# An antibody Fv against glucosamine 6-phosphate N-acetyltransferase

## The starting complex

The starting design was an antibody Fv that sat across loop, strand and helix residues of an animal glucosamine 6-phosphate N-acetyltransferase. All structures and binding changes described here were computed, and none was measured.

Target sequence: MSPACGMLLDETPLFEPALLQELDWSSKTVSFSPPISPSQPGEGLVLRPLCTADFNRGFYKVLSQLTTVGDVTPEQFIKKFEHMKKTGDYYVIVVEDTNLGQIVATATLITEHKFIHSCAKRGRVEEVVVSDVCRGKQLGKLLVSTLTLLSKKLDCYKITLECAPKNVAFYTKFSYSASDETYMQCRFFD

Starting design: VH: EVQLVESGAEVVKPGASVKMSCKASGYSITSGDLHWIKQTPGQGLEWIGAIRPAFLIISYTQKFKVKATLTSDKSSSTAYMQLSSLTSEDSAVYFCARFEIRGRIYTFYWGQGTSVTVSS VL: DIVMTQSPASLTVSLGQRATISCRASKSVDYNDITLLHWYQQRPGQPPKLLIYLASNLESGVPARFNGSGSGTDFTLNIHPVEEEDAATYYCQHFQPFSSTFGSGTKLEIK

Predicted structure:
Amino acid sequence: MSPACGMLLDETPLFEPALLQELDWSSKTVSFSPPISPSQPGEGLVLRPLCTADFNRGFYKVLSQLTTVGDVTPEQFIKKFEHMKKTGDYYVIVVEDTNLGQIVATATLITEHKFIHSCAKRGRVEEVVVSDVCRGKQLGKLLVSTLTLLSKKLDCYKITLECAPKNVAFYTKFSYSASDETYMQCRFFD
Amino acid sequence: EVQLVESGAEVVKPGASVKMSCKASGYSITSGDLHWIKQTPGQGLEWIGAIRPAFLIISYTQKFKVKATLTSDKSSSTAYMQLSSLTSEDSAVYFCARFEIRGRIYTFYWGQGTSVTVSS
Amino acid sequence: DIVMTQSPASLTVSLGQRATISCRASKSVDYNDITLLHWYQQRPGQPPKLLIYLASNLESGVPARFNGSGSGTDFTLNIHPVEEEDAATYYCQHFQPFSSTFGSGTKLEIK
């Protein structure tokens, strides 16, 4: 039992929810069948910014489908959340199954500041994850479309991501083009 | 202690609008959802809709999508429901309630109700 | 979408006996092993008061003579032994944040 920890976990959104409400969904580049949108993501589902109460709604369980998450305490999660909120360049969205009070999908948009393009910024999509129990509900498509439009609303000059070669066709549907550039990495841990 | 305090009884003319309030005390309305329920004599309880103020999420039963408008004021921790184009069928007691399932937290609190009488 | 059918509409029970109230959902209210079905007591002039949540869990401060059971589509509220203070109307509720539904109610009278 951790009453103080439970009281620190609340519905404070990571970013202003109005940004999602104000998206021009008519300008999306893909179609949905059946039709869904950020305001109507499917029966019993809501799409919204991350909040700290999502730690207790299985946020890390969903992320663990993608990669190693480690043993994260509520305190570590809240500290990272507050850092991201203060910085203002992180837009984490979630899909909640409101019948169960559980997160079933998430994706992250990061804005990166540049000196190029007249000191512009660009968007970067990271950590797109849909829970295995919610496959077939178009949530991956919804999340990517939502973040693509959000990036436009935030005046990014482009939006980028990296993906496995097998996923190139999926992102091409959203008007992403494969580049000639090679993704390079240098890892500092085993 | 958590309380939901609703505005007082209303007597209104057909065709008019009424706006009632539900003030949360003991917590902020941004910590969850607020629901509105209609009760007519002899007909039981009818769910109208809900608002999640923290995320600007509003949902209505189809029957009430045109009749009711849910809003909130986060600074006063108050939710509102406006009923439009009133008829005698809108005469009822209207409850606000906090219904929420969030992980293992289950919340089921009701206000005292607002009586609305539509009379000519 | 879900219709909650309550029976009987009215029930008269002798003090100390058992009252049994039924609630039937038009389709299952089980979602990933959670049963989203709740029972309320409403006395005249008062708002409803939660008795049972998630089909069978007794709310804090509710006497043990109240018992809820069932799953899927068929649910029962039992009151035994019935006391004079139990005269009220009882409602079942299927709670969905965007589509909550109530049963029509059962009025319990004590003779």

Residues are numbered sequentially along each chain, not by an antibody convention.

In CDR-H2, heavy-chain Phe55 lay against target Glu11, Pro13, Arg48, Pro49 and Cys51, while heavy-chain Arg52 formed a salt bridge with target Glu96. In CDR-H3, heavy-chain Arg102 paired with target Glu11 and lay close to the like charge of target Arg57. The light chain covered target Val46 and the loop from Thr98 to Leu100.

Each variant added one mutation to the working design, the best found up to that point, and the mutation was kept only if predicted binding improved.

## The rim and center of the interface

The first variant introduced heavy-chain G103R in CDR-H3, where the glycine had only grazed target Asn56, Gly101 and Gln102. Carrying G103R, the binder was predicted to interact more weakly than the starting design. No reliable pose emerged, but the loop may have needed glycine's flexibility or lacked room for a long side chain.

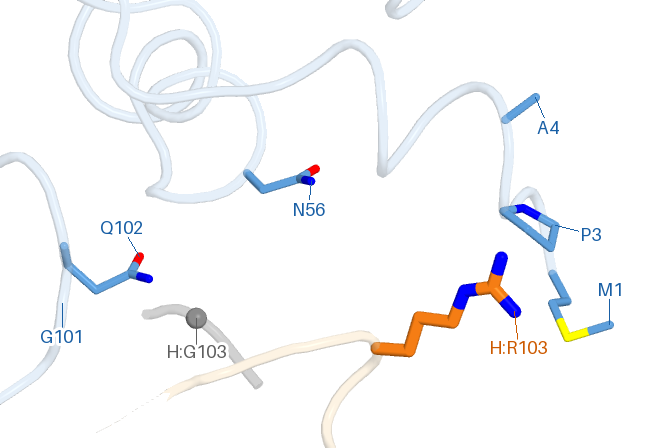
Heavy-chain G103R overlaid on the earlier pose near target Asn56, Gly101 and Gln102, with the old side chain gray, the new one orange and target residues blue. In every panel, a dashed line is a polar contact in that particular model; a bond that most other predictions lack is treated as absent in the text.

Heavy-chain F55R replaced the ring that rested on target Glu11, Pro13, Arg48, Pro49 and Cys51. With this mutation, predicted affinity fell sharply. The model could not place the variant with confidence. Arginine probably made a poor partner for the two prolines and brought a positive charge toward target Arg48.

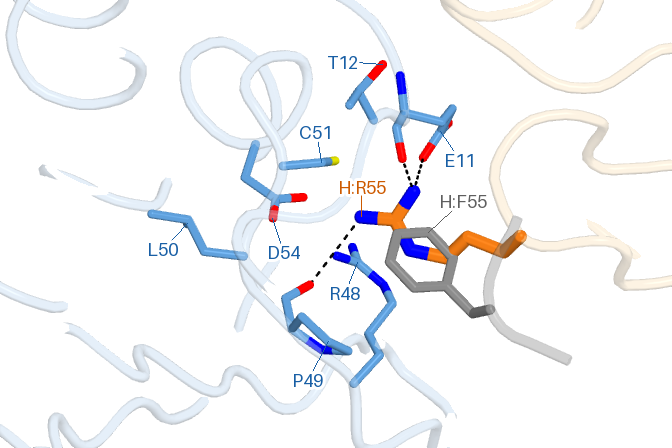
Heavy-chain F55R with target Glu11, Arg48, Pro49 and Cys51.

Light-chain Y31F removed the hydroxyl from a CDR-L1 tyrosine that lay against target Leu100. As a result of Y31F, predicted affinity was lost. The pose was uncertain, but since the ring remained, the hydroxyl seemed to matter, perhaps because polar target residues lay nearby.

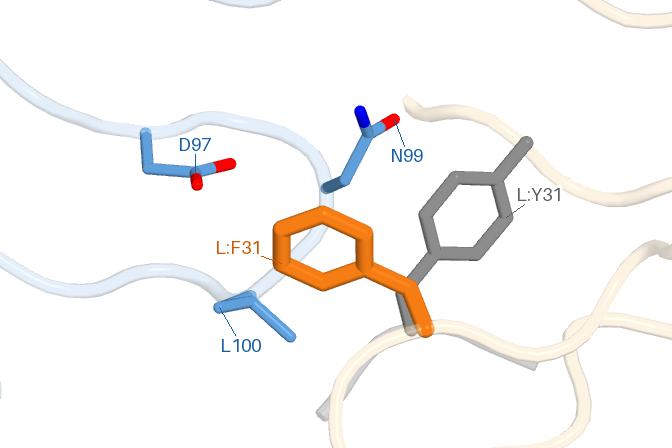
Light-chain Y31F overlaid on the earlier pose beside target Asp97, Asn99 and Leu100.

Heavy-chain R52W changed the arginine that paired with target Glu96 and sat close to target Arg48. Relative to the working design, modelled binding deteriorated greatly, and no dependable pose was found. Tryptophan could not form the salt bridge, which was probably worth more than any relief from the neighboring positive charge.

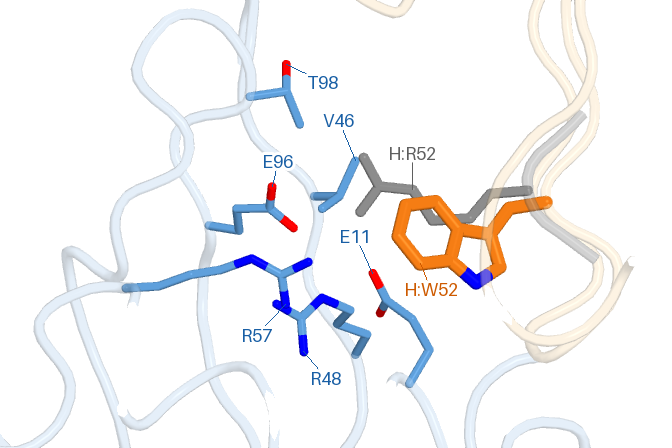
Heavy-chain R52W overlaid on the earlier pose near target Arg48, Arg57 and Glu96.

Heavy-chain S31K lengthened a CDR-H1 residue that had just brushed target Glu11. Its predicted effect was to reduce binding. Lysine might seem a natural partner for glutamate, but the variant had no trustworthy pose, and the contacts offered no explanation.

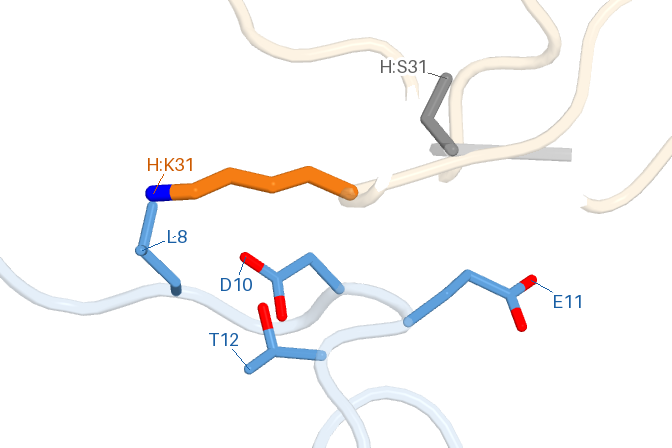
Heavy-chain S31K near target Asp10, Glu11 and Thr12.

Heavy-chain F55H put a different ring on the patch around target Pro13, Arg48 and Pro49. Carrying F55H, the binder formed a weaker predicted interaction than the working design, though the loss was smaller than with arginine. Its placement remained unresolved. Histidine kept a flat ring but was probably too small and polar to substitute fully.

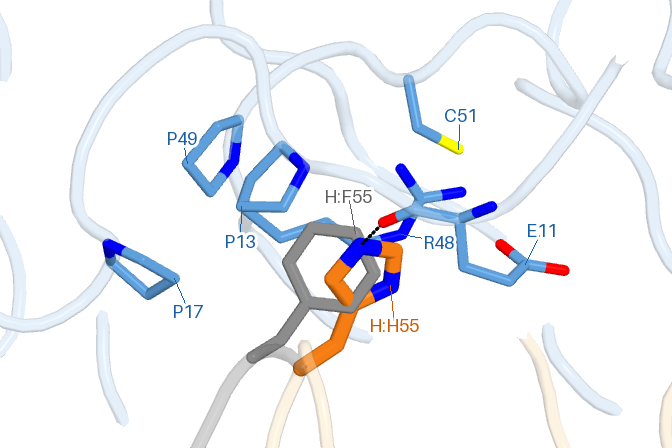
Heavy-chain F55H among target Pro13, Arg48, Pro49 and Cys51.

## Heavy-chain positions off the contact surface

Heavy-chain D33I replaced a CDR-H1 aspartate that had no stable contact with the target. With isoleucine there, predicted affinity rose, and D33I entered the working design. The pose shifted and Ile33 packed against target Glu11, so exchanging a negative charge for a nonpolar side chain plausibly eased the approach to that glutamate.

Heavy-chain Ser31 gained a backbone-to-backbone hydrogen bond with target Glu11, light-chain Gln96 bonded to the backbone of target Asn99, and light-chain Pro97 reached target Gly101. Heavy-chain Glu100 no longer sat near the like charge of Glu11, while heavy-chain Arg102 lost both its salt bridge to Glu11 and its packing on target Arg57.

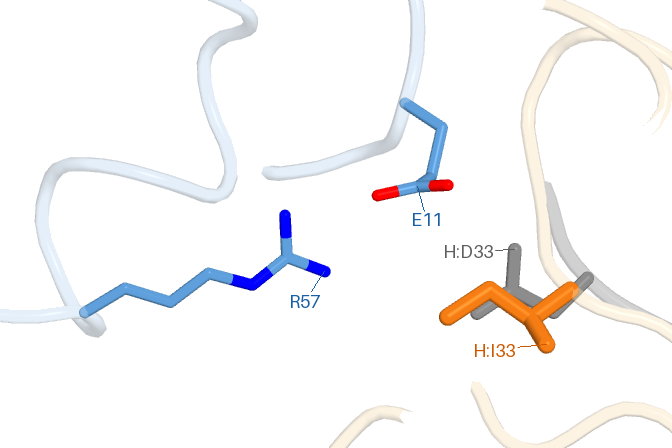
Heavy-chain D33I near target Glu11 and Arg57, with the old binder overlaid on the new pose.

Heavy-chain Y106R changed a CDR-H3 tyrosine that also lacked a lasting target contact. As a result of Y106R, a great deal of predicted affinity was gained, and the mutation joined D33I in the working design. Arg106 made no persistent contact either, but the pose moved again. Heavy-chain Leu56 settled on target Pro17 and Ala18 in a helix, and light-chain Tyr31 formed a hydrogen bond with target Asp97.

The contacts that heavy-chain Ser31 and light-chain Gln96 and Pro97 had just gained were lost. The benefit was presumably indirect, perhaps through the shape of CDR-H3 or the Fv's overall charge.

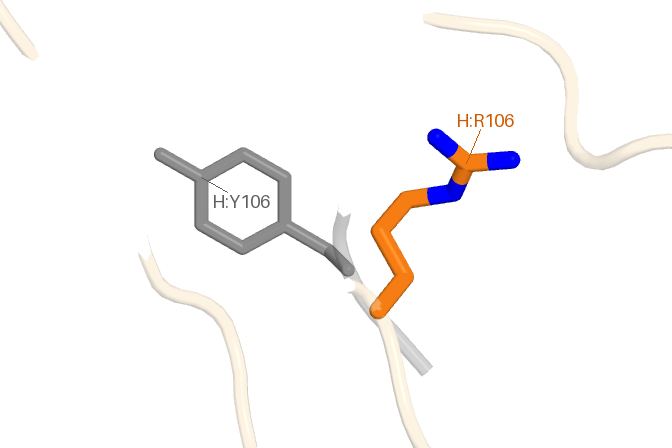
Heavy-chain Y106R, with the old binder overlaid on the new pose and no target residue close enough to draw.

## CDR-H2 on either side of Phe55

Heavy-chain A54L enlarged a small residue that rested on target Glu11. Against the working design, computed binding deteriorated markedly. Leucine still touched Glu11, and heavy-chain Leu56 even gained packing and a backbone hydrogen bond with target Gln21. The contacts did not account for the loss, although extra bulk may have strained the loop's fit.

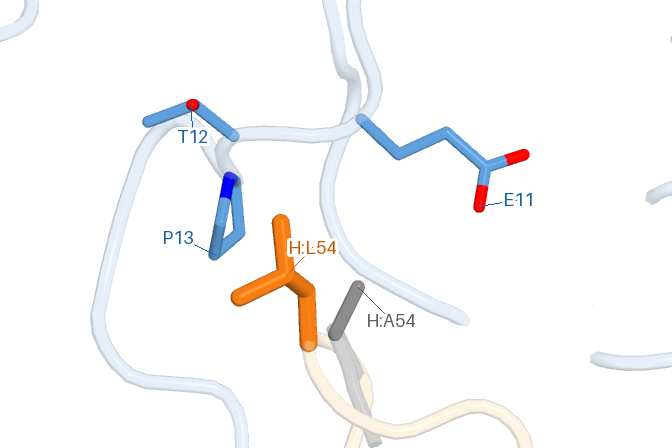
Heavy-chain A54L beside target Glu11, Thr12 and Pro13.

Heavy-chain I57R replaced an isoleucine that packed on target Val46 in a strand. What this variant did to predicted binding was reduce it. Arginine still reached Val46, but light-chain Phe98 lost its contact there. Heavy-chain Leu56 gained contacts with target Gln21, and light-chain Ile34 with target Leu100. These apparently did not compensate for disturbing a small hydrophobic cluster.

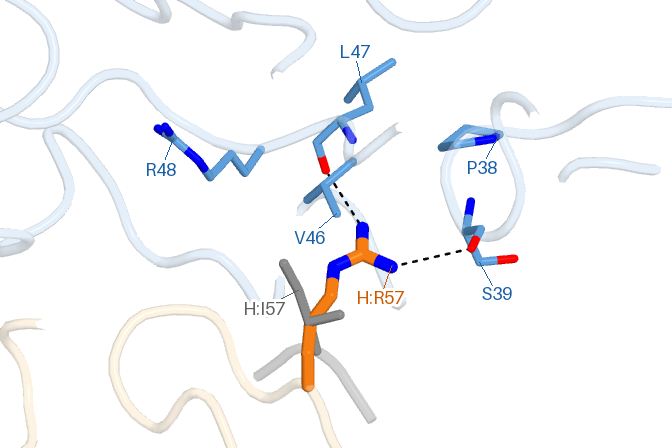
Heavy-chain I57R near target Val46, Leu47 and Arg48.

## The Asn99 loop and the proline patch

Light-chain L36Y exchanged a CDR-L1 leucine lying against target Asn99 for a larger aromatic residue. Carrying L36Y, the binder had a far weaker predicted interaction than the working design. The tyrosine found no steady partner, and the pose shifted. Heavy-chain Leu56 left target Pro17 and Ala18 for Gln21, and light-chain Tyr31 lost its bond to target Asp97. Heavy-chain Ser31 picked up target Asp10 and Glu11, but the bulkier ring seemed to have displaced the Fv from a better seat.

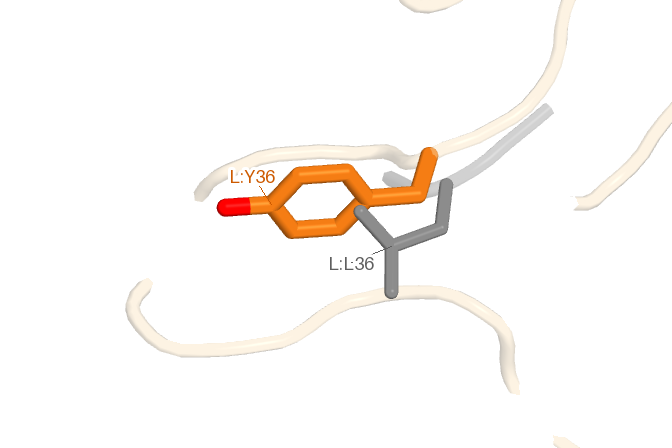
Light-chain L36Y, with the old binder overlaid on the new pose and no target residue within drawing range.

Heavy-chain F55W enlarged the ring lying on target Glu11, Pro13, Arg48, Pro49 and Cys51. With tryptophan, expected affinity fell steeply, and the model settled on no convincing pose. Aromatic character alone appeared insufficient, and the double ring may have been too large for the site.

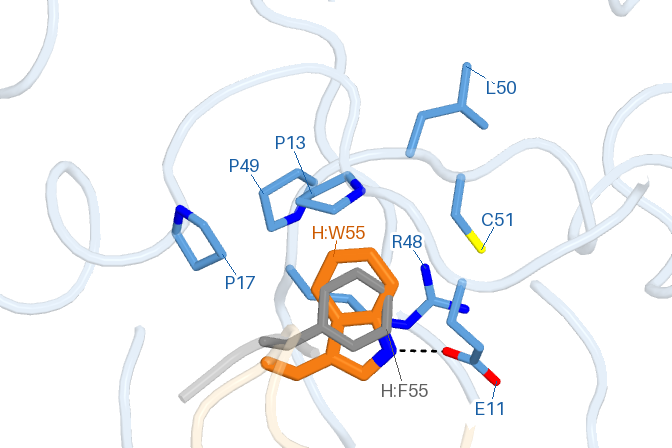
Heavy-chain F55W among target Pro13, Pro17, Arg48 and Pro49.

Heavy-chain F55L offered the same patch a branched, nonpolar side chain. As a result of F55L, much predicted affinity was lost. Leucine kept target Glu11 and Arg48 but no longer reached Pro13, Pro49 or Cys51. In the shifted pose, light-chain Tyr31 let go of target Asp97, while heavy-chain Leu56, Ile57 and Arg102 made new contacts with target Gln21, Arg48 and Leu9, respectively.

Together, the substitutions at this position suggested a need for a flat, nonpolar ring of phenylalanine's size, a shape that stacks well against prolines.

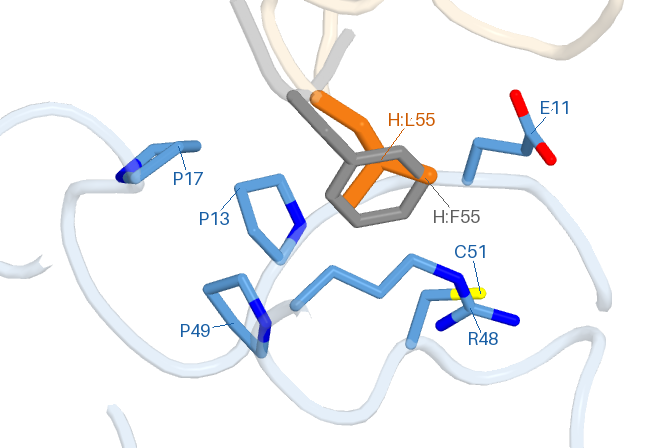
Heavy-chain F55L with target Glu11, Pro13, Arg48 and Pro49.

## Target residues Asp97 to Gly101

Light-chain Q96N shortened a CDR-L3 glutamine that packed against target Asn99. Relative to the working design, predicted binding deteriorated severely. Asparagine only skimmed Asn99. The amide was preserved, so the likely cause was the reach lost with one methylene group.

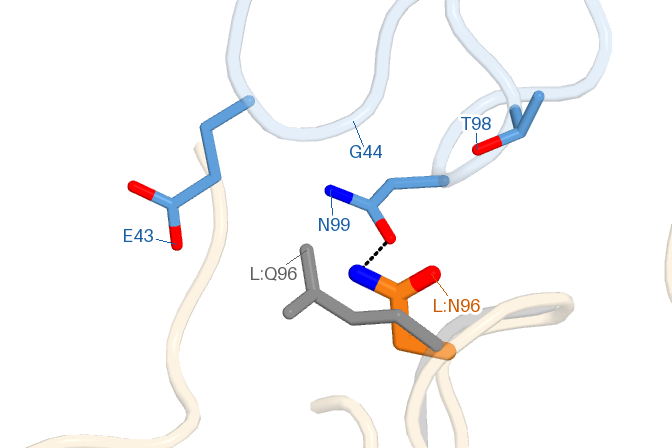
Light-chain Q96N beside target Thr98 and Asn99.

Light-chain Y31R replaced the tyrosine that now hydrogen-bonded to target Asp97 and packed on Asp97, Asn99 and Leu100. The modelled effect was to reduce binding greatly. Arginine retained only Asn99 and formed no salt bridge with Asp97. Light-chain Leu36 also lost target Asn99, and heavy-chain Ala54 lost target Glu11. Taken with Y31F, this suggested that the position needed both the ring and its hydroxyl.

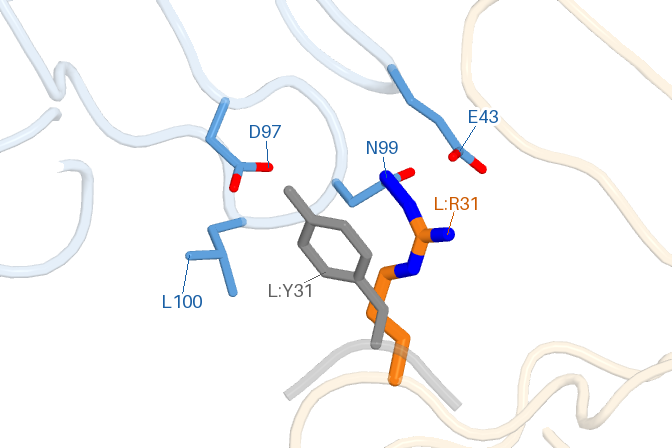
Light-chain Y31R near target Asp97, Asn99 and Leu100.

Heavy-chain R102E reversed the charge of a CDR-H3 residue that by then packed only on target Gly101. Carrying R102E, the binder formed a stronger predicted interaction than the working design, and the mutation was kept. Glutamate made no stable contact, so the contacts did not explain the gain. Removing a positive charge from the vicinity of target Arg57 was one possible reason.

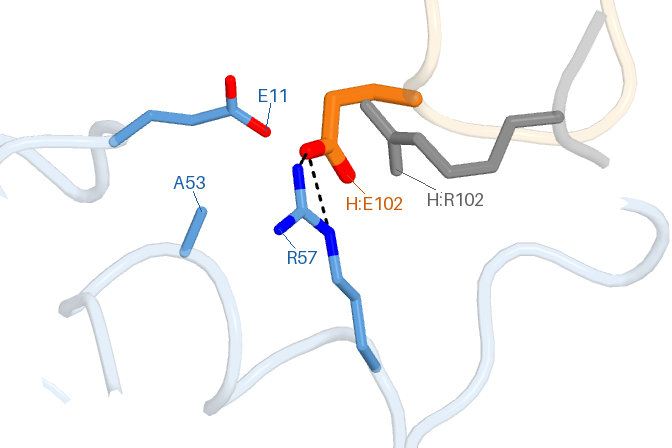
Heavy-chain R102E near target Glu11, Ala53 and Arg57, with the old binder overlaid on the new pose.

## The resulting complex

The best design overall carried heavy-chain D33I, Y106R and R102E, with the light chain unchanged. It was predicted to bind far better than the start, and its interface was modelled with confidence.

Final design: VH: EVQLVESGAEVVKPGASVKMSCKASGYSITSGILHWIKQTPGQGLEWIGAIRPAFLIISYTQKFKVKATLTSDKSSSTAYMQLSSLTSEDSAVYFCARFEIEGRIRTFYWGQGTSVTVSS VL: DIVMTQSPASLTVSLGQRATISCRASKSVDYNDITLLHWYQQRPGQPPKLLIYLASNLESGVPARFNGSGSGTDFTLNIHPVEEEDAATYYCQHFQPFSSTFGSGTKLEIK

Heavy-chain Arg52 now formed salt bridges with both target Glu11 and Glu96, despite lying near target Arg48 and Arg57. None of the mutated residues was among the steady contacts of this complex, which suggested that they helped by improving how the existing binding surface was presented.

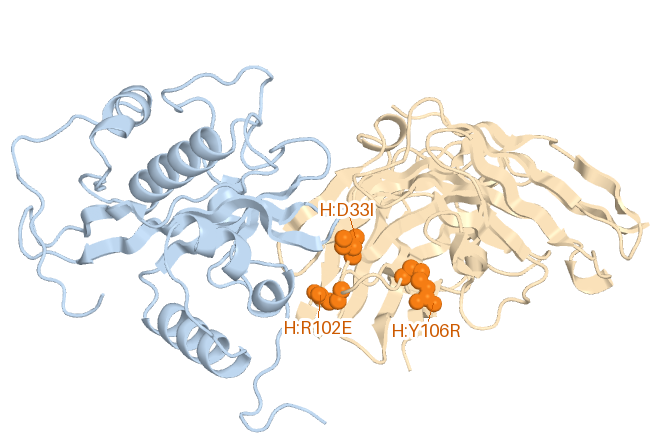
The whole final complex, with the target pale blue, the binder pale orange and the side chains that differ from the start as orange spheres.

## What the target wants from a binder

In the heavy chain, the predictions favored phenylalanine at 55 on the target's Pro13 and Pro49 patch, and arginine at 52 to pair with target Glu11 and Glu96. They also favored a small residue at 54 and a nonpolar one at 57 against target Val46, with heavy-chain Leu56 resting on the nearby helix.

In the light chain, they favored tyrosine at 31 for target Asp97 and Leu100, with leucine at 36 and the full length of glutamine at 96 against target Asn99. Light-chain Ile34, Pro97 and Phe98 completed this surface but were never varied.

Around that core, the predictions preferred heavy-chain isoleucine at 33, glutamate at 102 and arginine at 106. They argued against resizing the closely packed side chains, adding a long basic residue at heavy-chain 31 or 103, or assuming that a positive charge would help simply because an acidic target residue lay nearby.